# Single-residue swaps in a nanobody against a bacterial DUF4258 domain-containing protein

Target, a bacterial DUF4258 domain-containing protein: MRFHYSKHLHEELDRRKISRKLLEQVLQGPEQKVPEVDNVTCYQSQVEIEGKPCLLRVMVNETVDPPVVVTVYRTSKISKYWRVP

Starting binder, a 119-residue nanobody (VHH): QLQLVESGGGLVQPGGSLRLSCEASGSTFADNDMAWYRQAPGKQRELVAWIFPDGDPVYADSVKGRFTISRDNAKNTVYLQMNSLRPEDTAIYYCAAVLVEDDEFVFHWGKGTPVTVSS

The site centres on target strands carrying Val37, Val40, Met59 and the stretch from Val68 to Thr75. Around them lie loop residues, including His4, Ser6, Asp38, Ser76 and Lys77, and helix residues, including Lys7, His8, Arg16 and Lys80.

All structures and binding outcomes here are computed, not measured. Numbering is sequential along each chain and follows no antibody scheme. Each step makes one swap in the template, the best design so far.

## Step 1: p.Glu104Ile

The p.Glu104Ile variant's predicted binding parallels that of the starting design. The start has no reliably modelled placement on the target, so the contacts of its CDR3 residue Glu104 are unknown. The hydrophobic isoleucine finds no consistent partner, and the start remains the template.

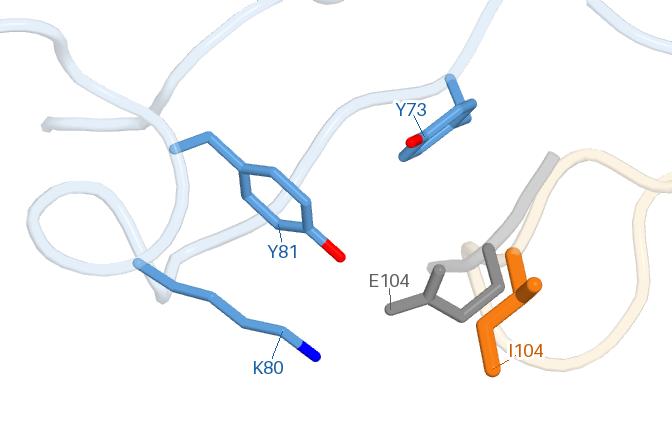
Close-up of p.Glu104Ile, with the old side chain in gray, the new one in orange and target Tyr73, Lys80 and Tyr81 in blue. Only one of the repeated predictions is pictured each time, with dashes for its possible hydrogen bonds; the text follows the consensus of the predictions, so the two can differ.

## Step 2: p.Val100Tyr

The p.Val100Tyr variant is predicted to bind about as tightly as the template. The binder's placement is uncertain with either a small branched residue or a large aromatic one at this CDR3 position, leaving no contacts to interpret. Val100 stays.

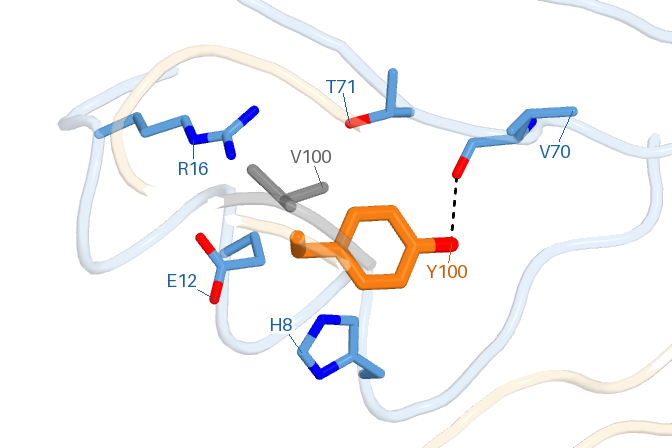
p.Val100Tyr, with the old binder laid onto the new pose, beside target His8, Glu12, Arg16, Val70 and Thr71.

## Step 3: p.Asp103Glu

The thing to know about p.Asp103Glu is that it strengthens the modelled interaction. The previously unsettled binder now takes a defined position. In CDR3, Glu103 rests against target Thr75 and hydrogen-bonds to Thr75, Ser76 and the Ser76 backbone. The extra methylene probably lets it reach these polar groups where the strand ends. This variant becomes the template.

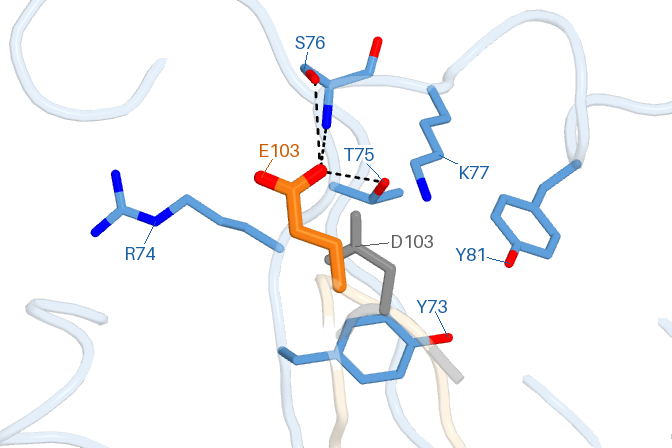
p.Asp103Glu beside target Tyr73 through Lys77 and Tyr81.

## Step 4: p.Phe52Met

In the computed complex, p.Phe52Met is an affinity-neutral change. Methionine lies against target Ser6 and Val68, as the CDR2 phenylalanine does, although binder Phe105 loses contact with target Val70. A flexible hydrophobic chain apparently can stand in for the ring here. The template keeps Phe52.

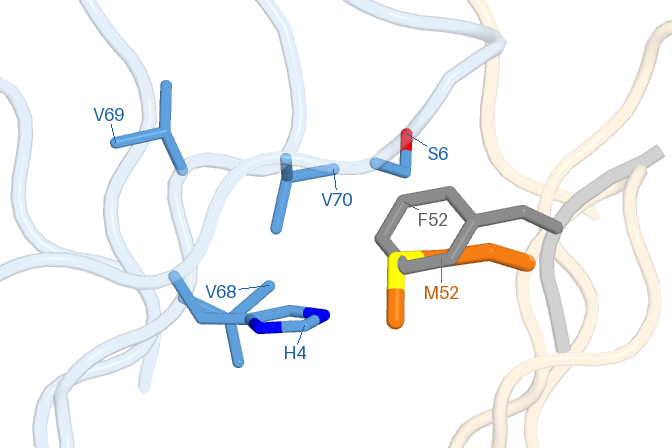
p.Phe52Met with target His4, Ser6 and Val68 through Val70.

## Step 5: p.Glu103Tyr

For p.Glu103Tyr, the predicted change in binding is a decrease. Glutamate's hydrogen bonds to target Thr75 and Ser76 give way to a complex with no dependable arrangement. The bulky ring likely cannot fit as the slender polar chain does. Glu103 stays.

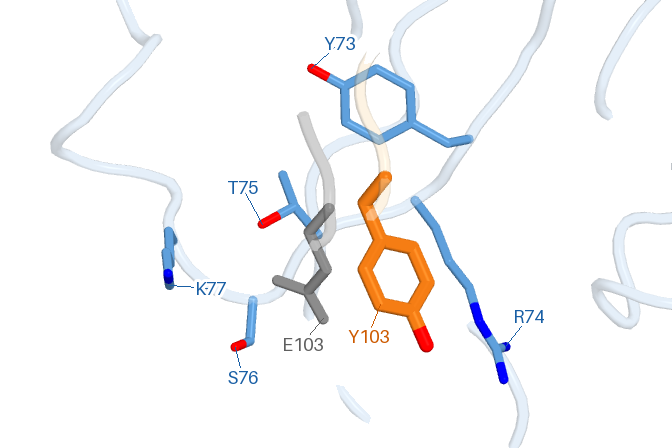
p.Glu103Tyr alongside target Tyr73 through Lys77.

## Step 6: p.Phe52Glu

The p.Phe52Glu variant underperforms the template in predicted binding. Phenylalanine covers target Ser6 and Val68, whereas with glutamate the binder can no longer be placed reliably. Since methionine is tolerated, the likely problem is burying a charge against a largely nonpolar patch. The swap is dropped.

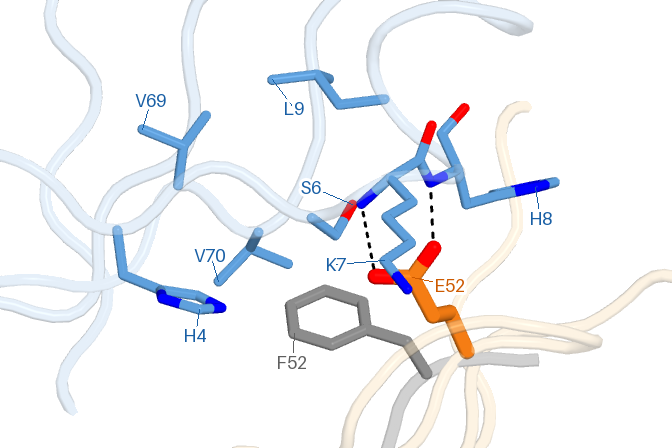
p.Phe52Glu among target residues including Ser6, Lys7, His8 and Val70.

## Step 7: p.Glu103Gln

The p.Glu103Gln variant is expected to bind about as tightly as the template. Glutamine reproduces glutamate's packing against target Thr75 and its hydrogen bonds to Thr75 and Ser76. This suggests that length and hydrogen bonding matter more here than negative charge. Glu103 is retained.

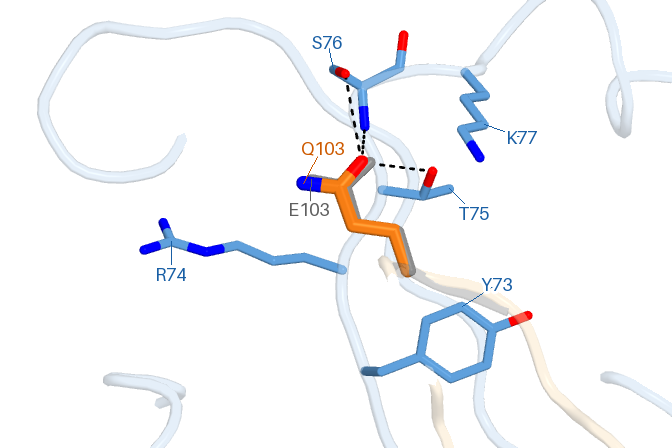
p.Glu103Gln next to target Tyr73 through Lys77.

## Step 8: p.Asp33Pro

The p.Asp33Pro swap greatly strengthens the predicted interaction. In CDR1, Asp33 only grazes target His8 and Val70, and proline just brushes Val70. Elsewhere, binder Phe52 gains packing on target Val70 as binder Phe105 loses it, and binder Asp54 gains a hydrogen bond to the target's Lys7 backbone. Proline's compact ring restricts the backbone, which may help seat the neighbouring CDR2. Pro33 joins Glu103 in the template.

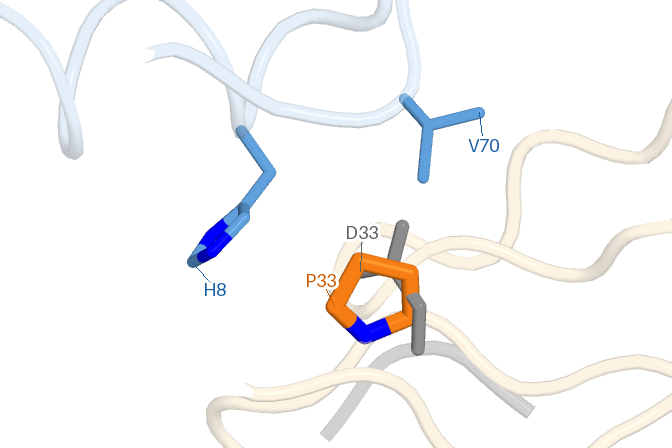
p.Asp33Pro with target His8 and Val70.

## Step 9: p.Val98Ala

In the modelled complex, p.Val98Ala is affinity-neutral. Both side chains at this CDR3 position make only glancing contact with target Val70, so trimming valine probably sacrifices little. Binder Pro33 settles against that same target residue without evident benefit. Val98 stays.

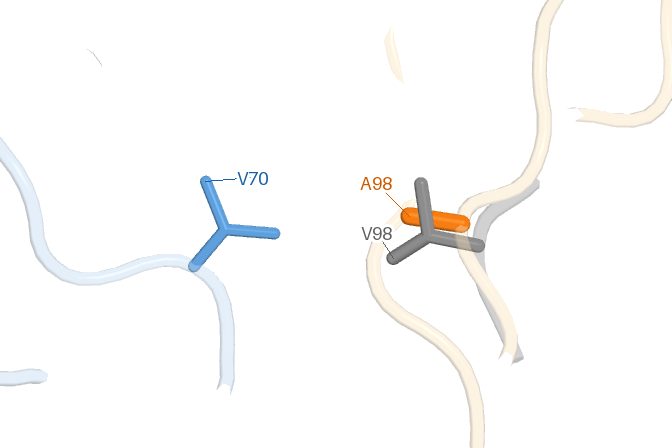
p.Val98Ala near target Val70.

## Step 10: p.Phe105Met

For p.Phe105Met, computed binding decreases. In CDR3, Phe105 lies across target Met59, Thr71 and Tyr73, and its backbone hydrogen-bonds to Tyr73. Methionine keeps the packing partners but loses that bond, and a new contact between binder Val100 and target Thr71 does not compensate. The flat, rigid ring probably fits this strand surface better, and it is retained.

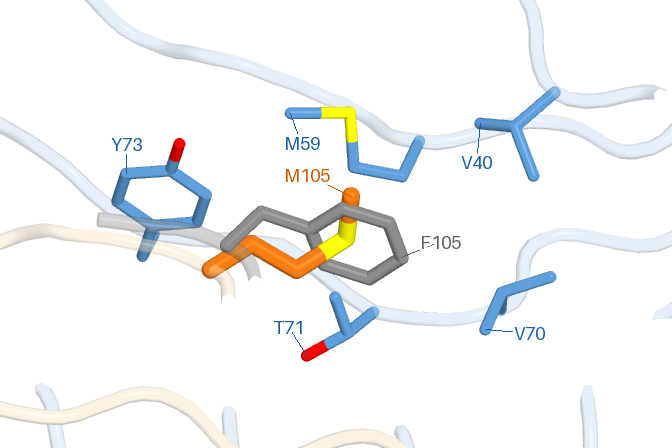
p.Phe105Met against target Val40, Met59, Val70, Thr71 and Tyr73.

## Step 11: p.Leu99Ser

The p.Leu99Ser variant outperforms the template in predicted binding. Neither residue at this CDR3 position touches the target consistently, so contacts do not explain the gain. A small polar side chain might favor a useful loop shape, but that is conjecture. Ser99 is carried forward with Pro33 and Glu103.

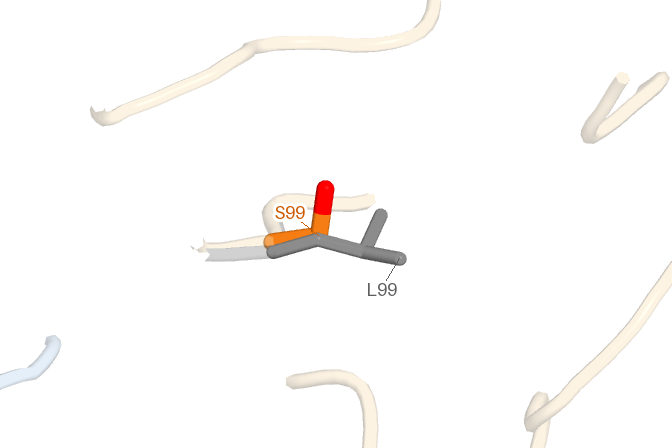
p.Leu99Ser, with no target residue close enough to draw.

## Step 12: p.Asp31His

The p.Asp31His variant is modelled as binding about as tightly as the template. Asp31 in CDR1 skims target His8, while histidine hydrogen-bonds to it through the binder's backbone. An added bond need not pay off, perhaps because it only replaces one to water. Asp31 stays.

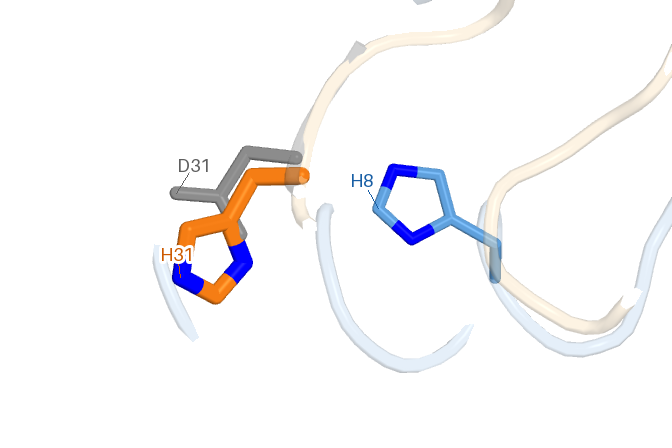
p.Asp31His beside target His8.

## Step 13: p.Pro33Leu

The thing to know about p.Pro33Leu is that it sharply weakens the predicted interaction. Like proline, leucine hardly reaches target Val70, but CDR2 contacts shift. Binder Trp50 gains packing on target Val40 and Asn61, while binder Asp56 loses it on target Ser6 and binder Val58 on target His4. Proline's advantage therefore seems to come from its shape or rigidity more than from being nonpolar. Pro33 stays.

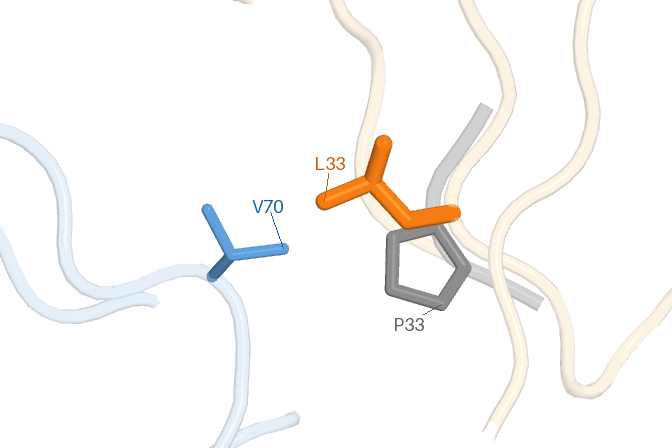
p.Pro33Leu near target Val70.

## Step 14: p.Phe105Arg

In the computed complex, p.Phe105Arg is a strongly affinity-reducing change. Arginine keeps the contacts with target Met59 and Tyr73, including the backbone hydrogen bond, and adds a salt bridge to Glu36, but gives up Thr71. Binder Val98 gains packing on target Val70, while binder Asp56, Val58 and Phe107 lose it on target Ser6, Val68 and Val37, respectively. The salt bridge apparently cannot repay the poorer fit of a charged chain on this surface. The swap is dropped.

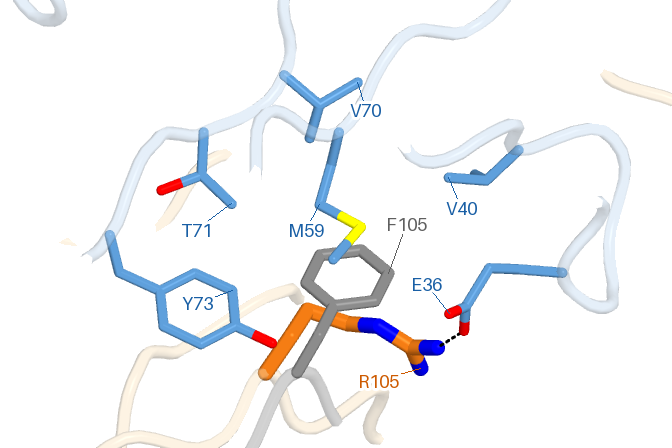
p.Phe105Arg among target residues including Glu36, Met59, Thr71 and Tyr73.

## Step 15: p.Glu104Arg

For p.Glu104Arg, predicted binding shows essentially no change. Glutamate's salt bridge to target Lys80 gives way to faint contacts with Tyr73, Lys80 and Tyr81. Hydrogen bonds from binder Glu103 to target Ser76, and from the binder's Asp102 backbone to target Lys77, also disappear. These polar links thus seem dispensable, perhaps because water competes for them. The template keeps Glu104.

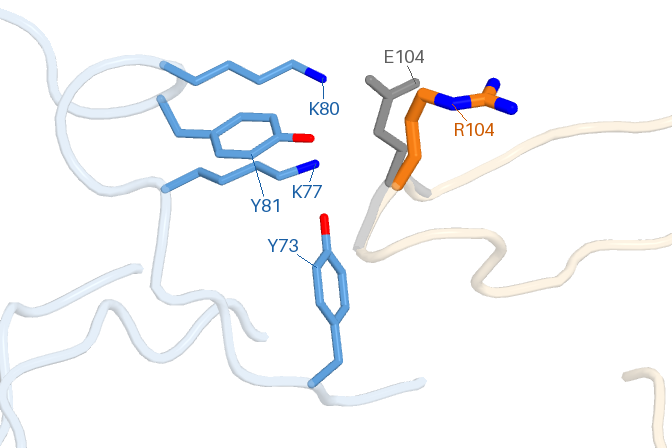
p.Glu104Arg with target Tyr73, Lys77, Lys80 and Tyr81.

## Step 16: p.Glu103Arg

The p.Glu103Arg variant's modelled binding falls short of the template's. Arginine still leans on target Thr75, but lacks glutamate's hydrogen bonds to Thr75 and Ser76 and brings positive charge near target Arg74. Repulsion and lost bonding plausibly both contribute. Glu103 stays.

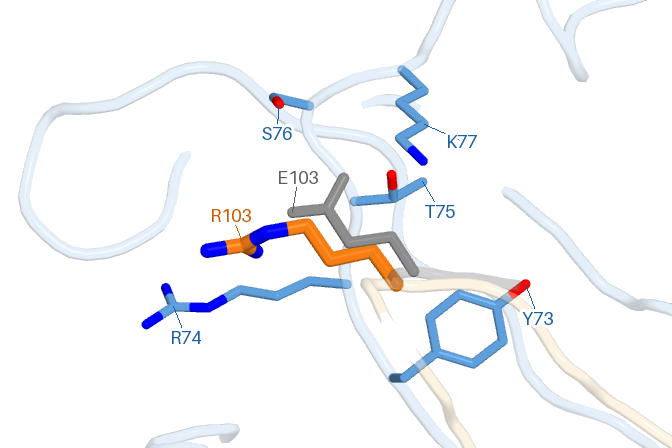
p.Glu103Arg beside target Tyr73 through Lys77.

## Step 17: p.Phe105Val

The p.Phe105Val variant is predicted to bind less tightly than the template. Valine reaches target Met59 and Tyr73, but loses the Thr71 contact and the backbone hydrogen bond to Tyr73. Binder Val98 picks up target Val70, while binder Phe107 parts from target Asp38. As with methionine, hydrophobicity alone seems insufficient to replace the ring. Phe105 stays.

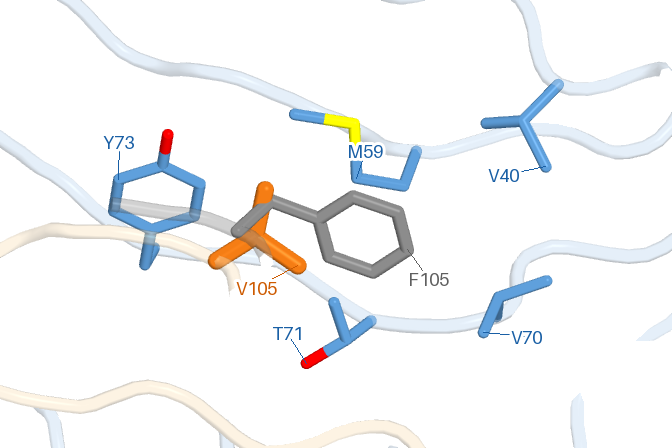
p.Phe105Val against target Val40, Met59, Val70, Thr71 and Tyr73.

## Step 18: p.Asp31Gln

The p.Asp31Gln swap leaves the computed interaction much as it is. Glutamine, like aspartate, makes only marginal contact with target His8. Together with the histidine result, this suggests that the side chain here contributes little. The template is unchanged.

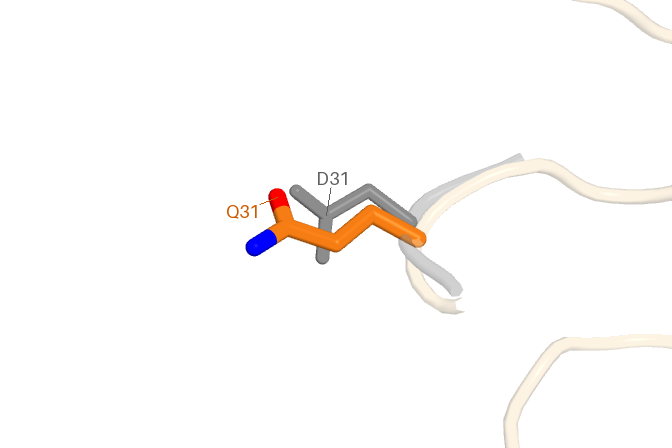
p.Asp31Gln, with no target residue near enough to be shown.

## The resulting design

The best design overall carries p.Asp33Pro + p.Leu99Ser + p.Asp103Glu. It is predicted to bind far better than the start, and its interface is modelled with confidence.

Final sequence: QLQLVESGGGLVQPGGSLRLSCEASGSTFADNPMAWYRQAPGKQRELVAWIFPDGDPVYADSVKGRFTISRDNAKNTVYLQMNSLRPEDTAIYYCAAVSVEDEEFVFHWGKGTPVTVSS

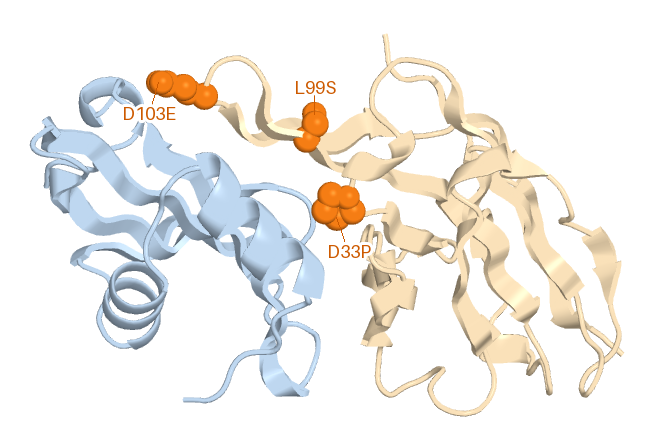
The whole final complex, with the target in pale blue, the binder in pale orange and the side chains of Pro33, Ser99 and Glu103 as orange spheres.

## What this target wants from a binder

The predictions favor hydrophobic cover over the target's strands. Binder position 105 does best with phenylalanine, spanning target Met59, Thr71 and Tyr73. Position 52 accepts phenylalanine or methionine against target Ser6 and Val68. Near target Thr75, they favor a hydrogen-bonding side chain of the right reach at position 103, either glutamate or glutamine.

Residues with little direct contact matter too. Proline is strongly favored at binder position 33, possibly through its effect on CDR2, and serine is preferred to leucine at 99 for reasons the contacts do not reveal. Positions 31, 98 and 104 tolerate the swaps tried.

Other modelled contacts are not tested by any swap. Binder Trp50 meets target Val70, and binder Phe107 covers target Val37, Asp38 and Val40. Framework residues Tyr37, Arg45 and Trp109 surround target Asp38, with Arg45 forming a salt bridge.

The predictions argue against glutamate at binder position 52, against aspartate, tyrosine or arginine at 103, against aspartate or leucine at 33, and against methionine, valine or especially arginine at 105. On this surface, they favor preserving a close aromatic fit over trading it for a salt bridge.